The target is a zinc finger DksA/TraR C4-type domain-containing protein from Campylobacterales.

Target sequence: MYKKEQLSIQTQLTQELAFVNAYIDKVESYSAITAPESSLGTILSEQTPSDLELKRSYVKKRKLLLFLGKLPDVKSFLCTSCKEIIDLERLLLMPKASYCTTCASN

Starting nanobody, numbered sequentially: QVQLQESGGGLVQAGGSLRLSCTASGRTLSTYAVGWFRQAPGKDREFVAAISWSGRYTDNAGSVKGRFTISRDNAKNTVYLQMNSLKPEDTAVYYCAADELTFDRSGEDLDYWGQGTQVTVSS

Structure prediction before any mutation:
């Protein structure tokens, strides 16, 4: 029962990780190829929007890797009280949650 | 890029109510978890409440449970904190924060922060 739910969560997080890695690879490869090294100047600029998005992407990657590292231990996603799988949206809101919504309200 | 702006703060009598709003510009909040923190003078910043991107799940600090309600209206790109039965100890600067993936109560690694709005509760 919960093995199927674990596989669904793993698939969702793995897909998000793939999107994040693809974005990072694209931005870093494109910047390395197109960045000028000419004497027109070394331009030291404040962080651009793409630089901030890249930084946020690395943070998101770290968070995804932490969640994926917990998945082999299915108990990390079970409600301590009722033993049902805690919904993914709840776990994303509260990564340290040990109870599902119903049991947490007791 | 997202910019968060809080509003609705002010001076209110103990036992009164206020509703704070957090509105985003730049991008929609509909894929973001959003929450509120507060910081009173001389104290550490503390978690108040958070709401998941769909609004289906909420998390509240024990100190405000039953008095504060977080909600969202994705059509208006706004998250609300309804504060009832206010106490002088609720006096603080309230900050809105948003994150696309997780919302940690510590406030670490959250994507965006607002500038804050002052709430003062007099006895």

All structures and changes in binding described here are predictions, not measurements.

The D59Y change in the nanobody's CDR2 is predicted to hurt binding. D59 rests against the target's M94, and with tyrosine in its place no reliable complex is obtained. An aromatic ring often pairs well with methionine, but this one may be too bulky. The starting sequence remains the template.

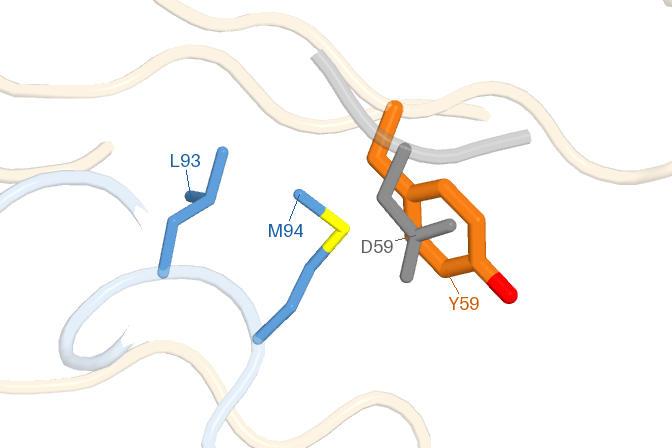
D59Y beside target L93 and M94, with the old side chain gray, the new one orange and target residues blue. Dashes in these pictures mark polar contacts in a single prediction; a bond that most other predictions lack is treated as absent in the text.

Here D111A, in CDR3, is examined. Predicted binding is enhanced by it. The aspartate only grazes the target's R56, whereas the alanine packs against that arginine and hydrogen-bonds to it through the backbone. The smaller side chain probably lets the main chain settle closer. This design becomes the template.

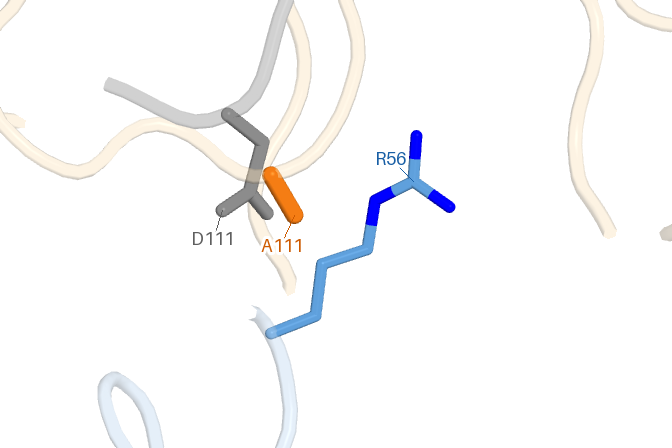
D111A beside target R56.

When D59M/F103L is introduced, the modelled complex is much weaker. In the template, D59 touches the target's M94, and F103 in CDR3 forms a main-chain hydrogen bond with the target's L92. The double variant finds no convincing placement, and the loss cannot be assigned to either change.

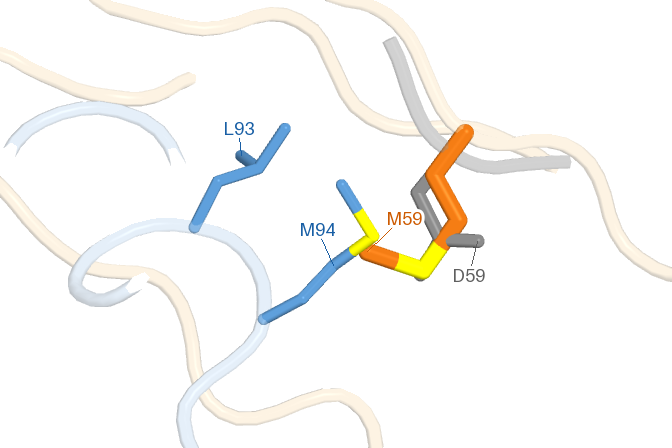
D59M, laid onto the template's pose, with target L93 and M94.

The W53N/Y57P change in CDR2 is predicted to hurt binding severely. W53 lies against the target's E89 and L92, while Y57 hydrogen-bonds to D87 and packs along D87, E89 and R90. With both rings gone, the binding mode becomes uncertain. Lost surface and proline's constraint on the backbone could both contribute.

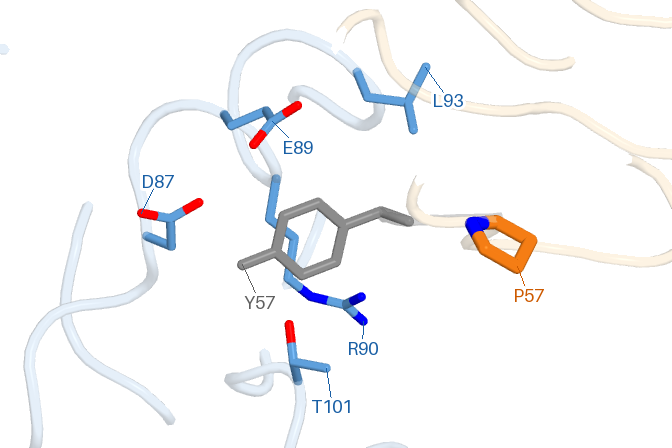
Y57P among target D87, E89, R90 and L93.

Here D99E, in CDR3, is examined. Computed binding is diminished by it. Either acid forms a salt bridge with the target's K63, but the neighbors shift: the nanobody's L101 trades contact with K63 for K60, and its D109 leaves the target's V59. The extra methylene seems to preserve the charge pair at the expense of the surrounding fit.

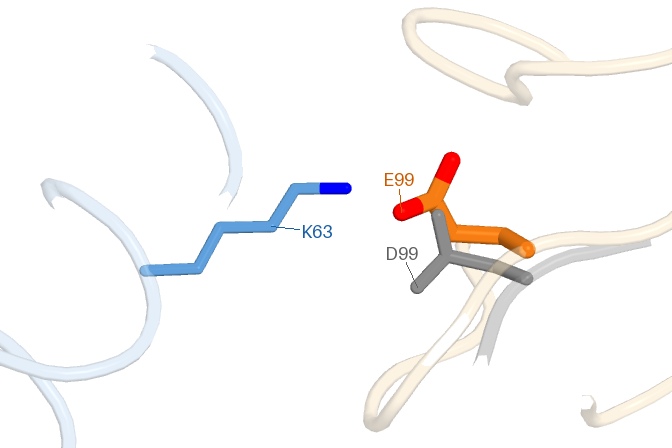
D99E beside target K63.

When F103Q is introduced, the predicted complex is far weaker, with no dependable pose. Glutamine could in principle make the same main-chain bond to the target's L92. Its poor showing suggests that the phenyl ring helps hold the backbone in place beside this nonpolar patch.

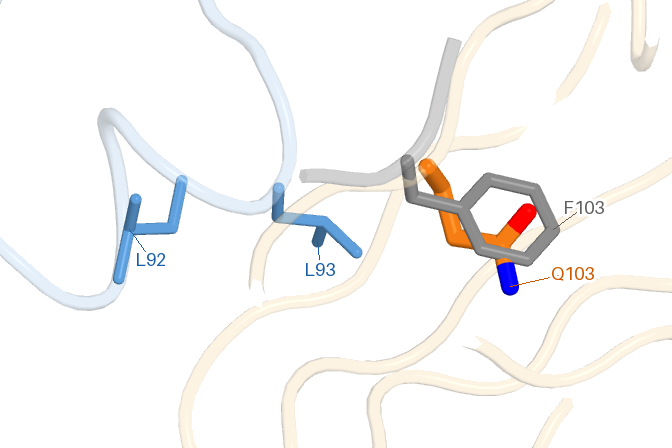
F103Q, laid onto the template's pose, with target L92 and L93.

The W53R/R56K change in the nanobody's CDR2 is predicted to help binding. R53 gives up the tryptophan's contact with the target's L92 but still packs on E89 and adds a backbone hydrogen bond to it. The nanobody's K56 brushes D87 and E89, where its arginine brushed only E89. Added positive charge may suit this acidic patch, although the two changes cannot be credited separately. Both pass into the template.

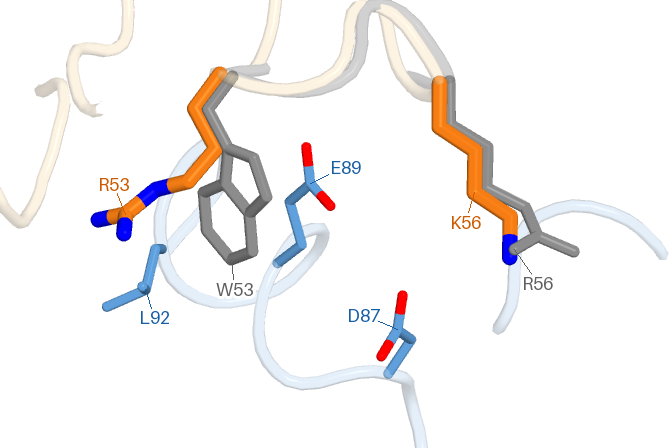
W53R/R56K near target D87, E89 and L92.

Here Y57R is examined. Predicted binding is greatly diminished by it. The tyrosine's hydrogen bond to the target's D87 and its packing on D87, E89 and R90 give way to an unresolved pose. The nearby acids might seem to invite an arginine, but the target's R90 may repel it.

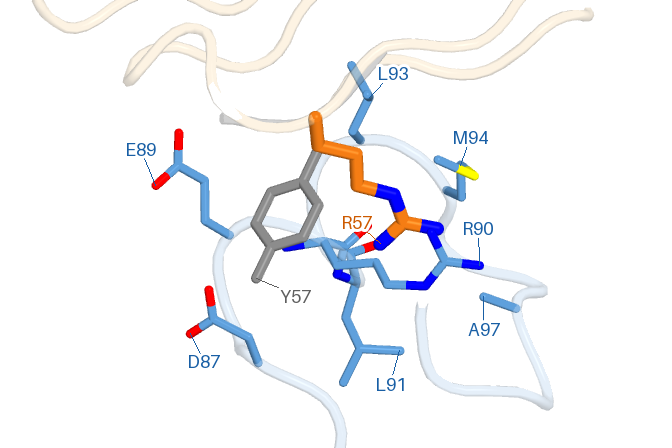
Y57R, laid onto the template's pose, with target D87, E89, R90 and their neighbors.

When Y57K is introduced, the modelled complex is likewise much weaker and cannot be placed reliably. Lysine offers a flexible, charged chain where tyrosine offers a flat face and a hydroxyl. The patch formed by the target's D87, E89 and R90 appears to need shape more than positive charge.

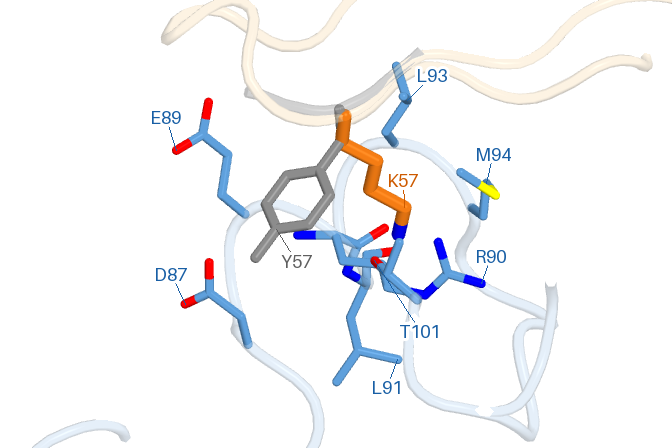
Y57K, laid onto the template's pose, with target D87, E89, R90 and their neighbors.

The Y57L/T102V change is predicted to hurt binding badly. L57 still packs on the target's E89 and R90 but loses D87 altogether. In CDR3, V102 keeps the threonine's backbone bond to the target's K63 and its contacts with F67 and P95, but loses the side-chain bond to K63 and the contact with L92. Each change removes a hydroxyl, and their shares of the loss are unknown.

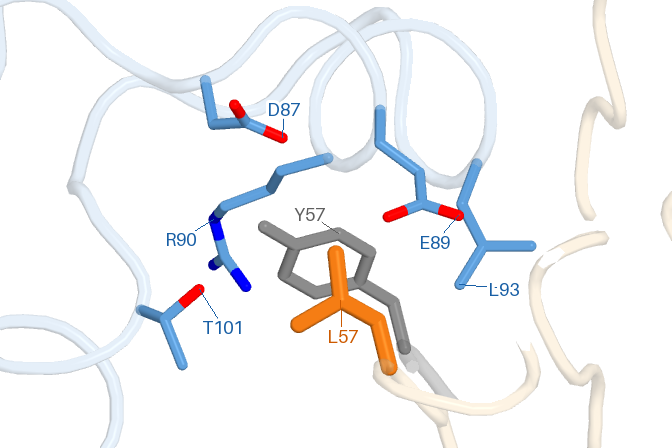
Y57L among target D87, E89, R90 and L93.

Here Y57N is examined. Computed binding is reduced by it. Asparagine hydrogen-bonds to the target's E89 instead of D87 and packs only on R90. The backbone bonds from the nanobody's R53 to E89 and from F103 to L92 also disappear. A small polar group apparently replaces only part of what tyrosine provides.

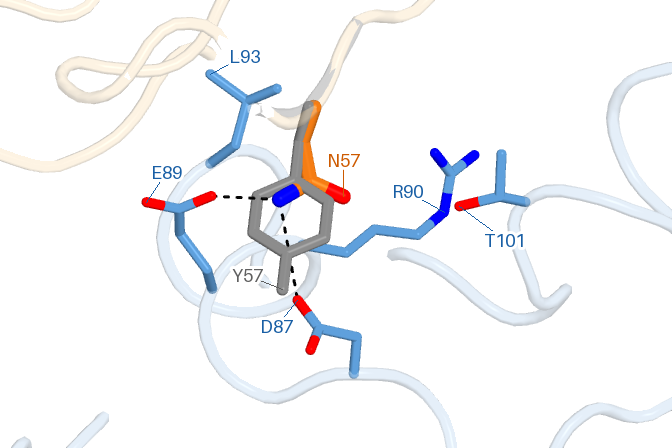
Y57N with target D87, E89 and R90, the template laid onto the new pose.

When S52V is introduced in CDR2, the predicted complex is far weaker. Valine touches the target's E89 and L93 as serine does, but cannot donate serine's hydrogen bond to E89. The nanobody's R53 and F103 again lose their backbone bonds, and its L101 leaves the target's L92. A branched, nonpolar group against the carboxylate probably unsettles both loops.

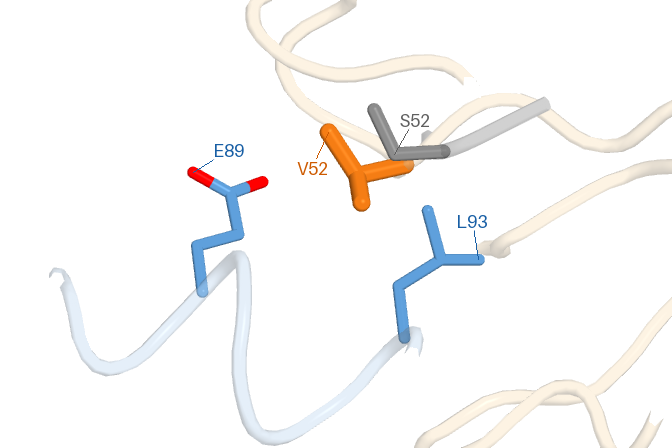
S52V beside target E89 and L93.

The D59E change is predicted to hurt binding. Glutamate keeps the contact with the target's M94 and reaches R90 to form a salt bridge, while the nanobody's K56 gains another with D87. However, L101 and T102 in CDR3 both lose their packing on the target's L92. The new, probably exposed ion pairs seem not to repay that disturbance.

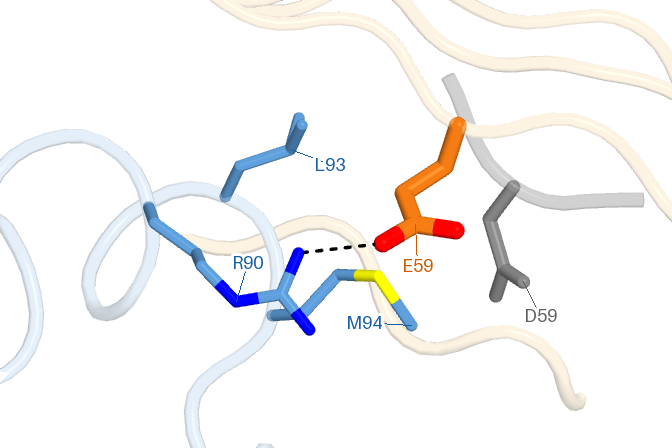
D59E near target R90, L93 and M94.

Here L101I, in CDR3, is examined. Predicted binding is enhanced by it. Leucine packs on the target's K63, L64 and L92, whereas isoleucine lies along one helix, against K60, K63 and L64. In CDR2, R53 exchanges its backbone bond to the target's E89 for a hydrogen bond to Q12, and K56 pairs with D87. Earlier branching may fit the helix better, but the contacts do not fully explain the gain: T102 also leaves L92, and the nanobody's R27 approaches the like-charged K60. The change joins the template.

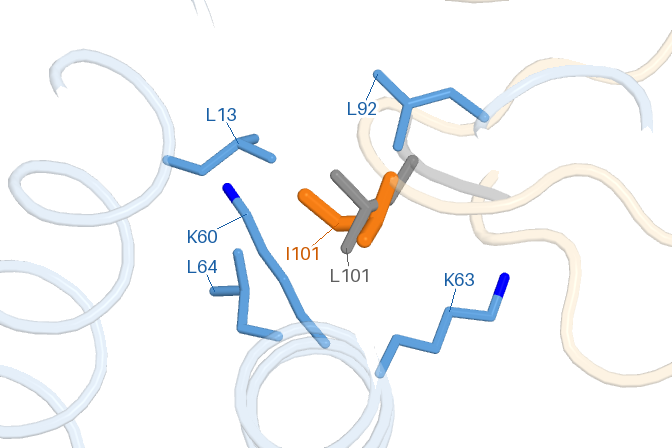
L101I among target L13, K60, K63, L64 and L92.

When T102N is introduced, the modelled complex is much weaker. Threonine bonds through its backbone to the target's K63 and packs on P95. Asparagine does neither and touches L92 instead, while the neighboring F103 loses contact with the target's L93. Threonine's compact, branched shape probably helps position this part of CDR3.

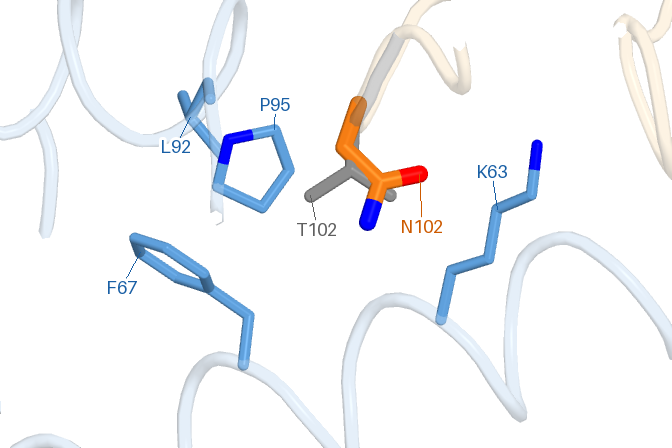
T102N among target K63, F67, L92 and P95.

The D109F change in CDR3 is predicted to be roughly neutral for binding. Phenylalanine retains the packing on the target's V59 and the backbone bond to K63 but gives up the salt bridge with R62, and the nanobody's R53 regains its backbone bond to E89. The salt bridge thus appears dispensable, or its loss is offset. The template keeps D109.

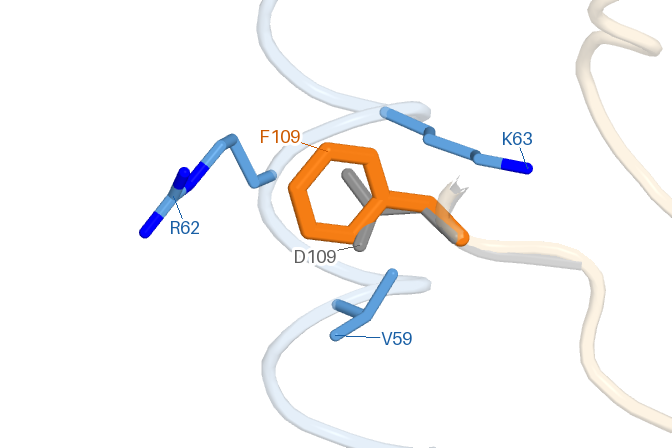
D109F beside target V59, R62 and K63.

The best design carries W53R/R56K/L101I/D111A. It is predicted to bind far better than the starting nanobody, with a confidently modelled interface.

Final sequence: QVQLQESGGGLVQAGGSLRLSCTASGRTLSTYAVGWFRQAPGKDREFVAAISRSGKYTDNAGSVKGRFTISRDNAKNTVYLQMNSLKPEDTAVYYCAADEITFDRSGEDLAYWGQGTQVTVSS

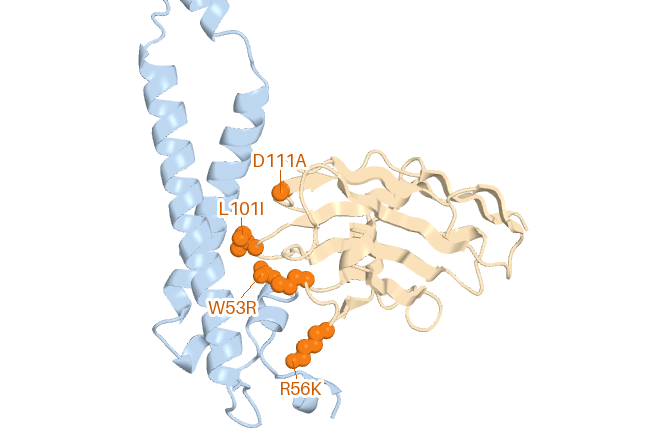
The final complex, with the target pale blue, the nanobody pale orange and the changed side chains as orange spheres.

The predictions favor a binder that engages two regions of this target. At the patch from D87 to P95, they favor a small hydroxyl-bearing residue at binder position 52, which bonds to the target's E89 alongside S54, and tyrosine at 57 to span D87, E89 and R90. Arginine at 53 and lysine at 56 are favored as a pair. A short aspartate at 59 suits the target's M94, and phenylalanine at 103 suits L92 and L93.

Along the target's basic helix from R56 to L64, the predictions favor aspartate at binder position 99 to pair with K63, isoleucine at 101 for packing, threonine at 102 between K63 and P95, and a small alanine at 111 beside the target's R56. Position 109 accepts either aspartate or phenylalanine. They disfavor replacing Y57, placing valine at 52, putting amides at 102 or 103, and lengthening the side chains at 59 or 99, even when doing so keeps or adds a salt bridge.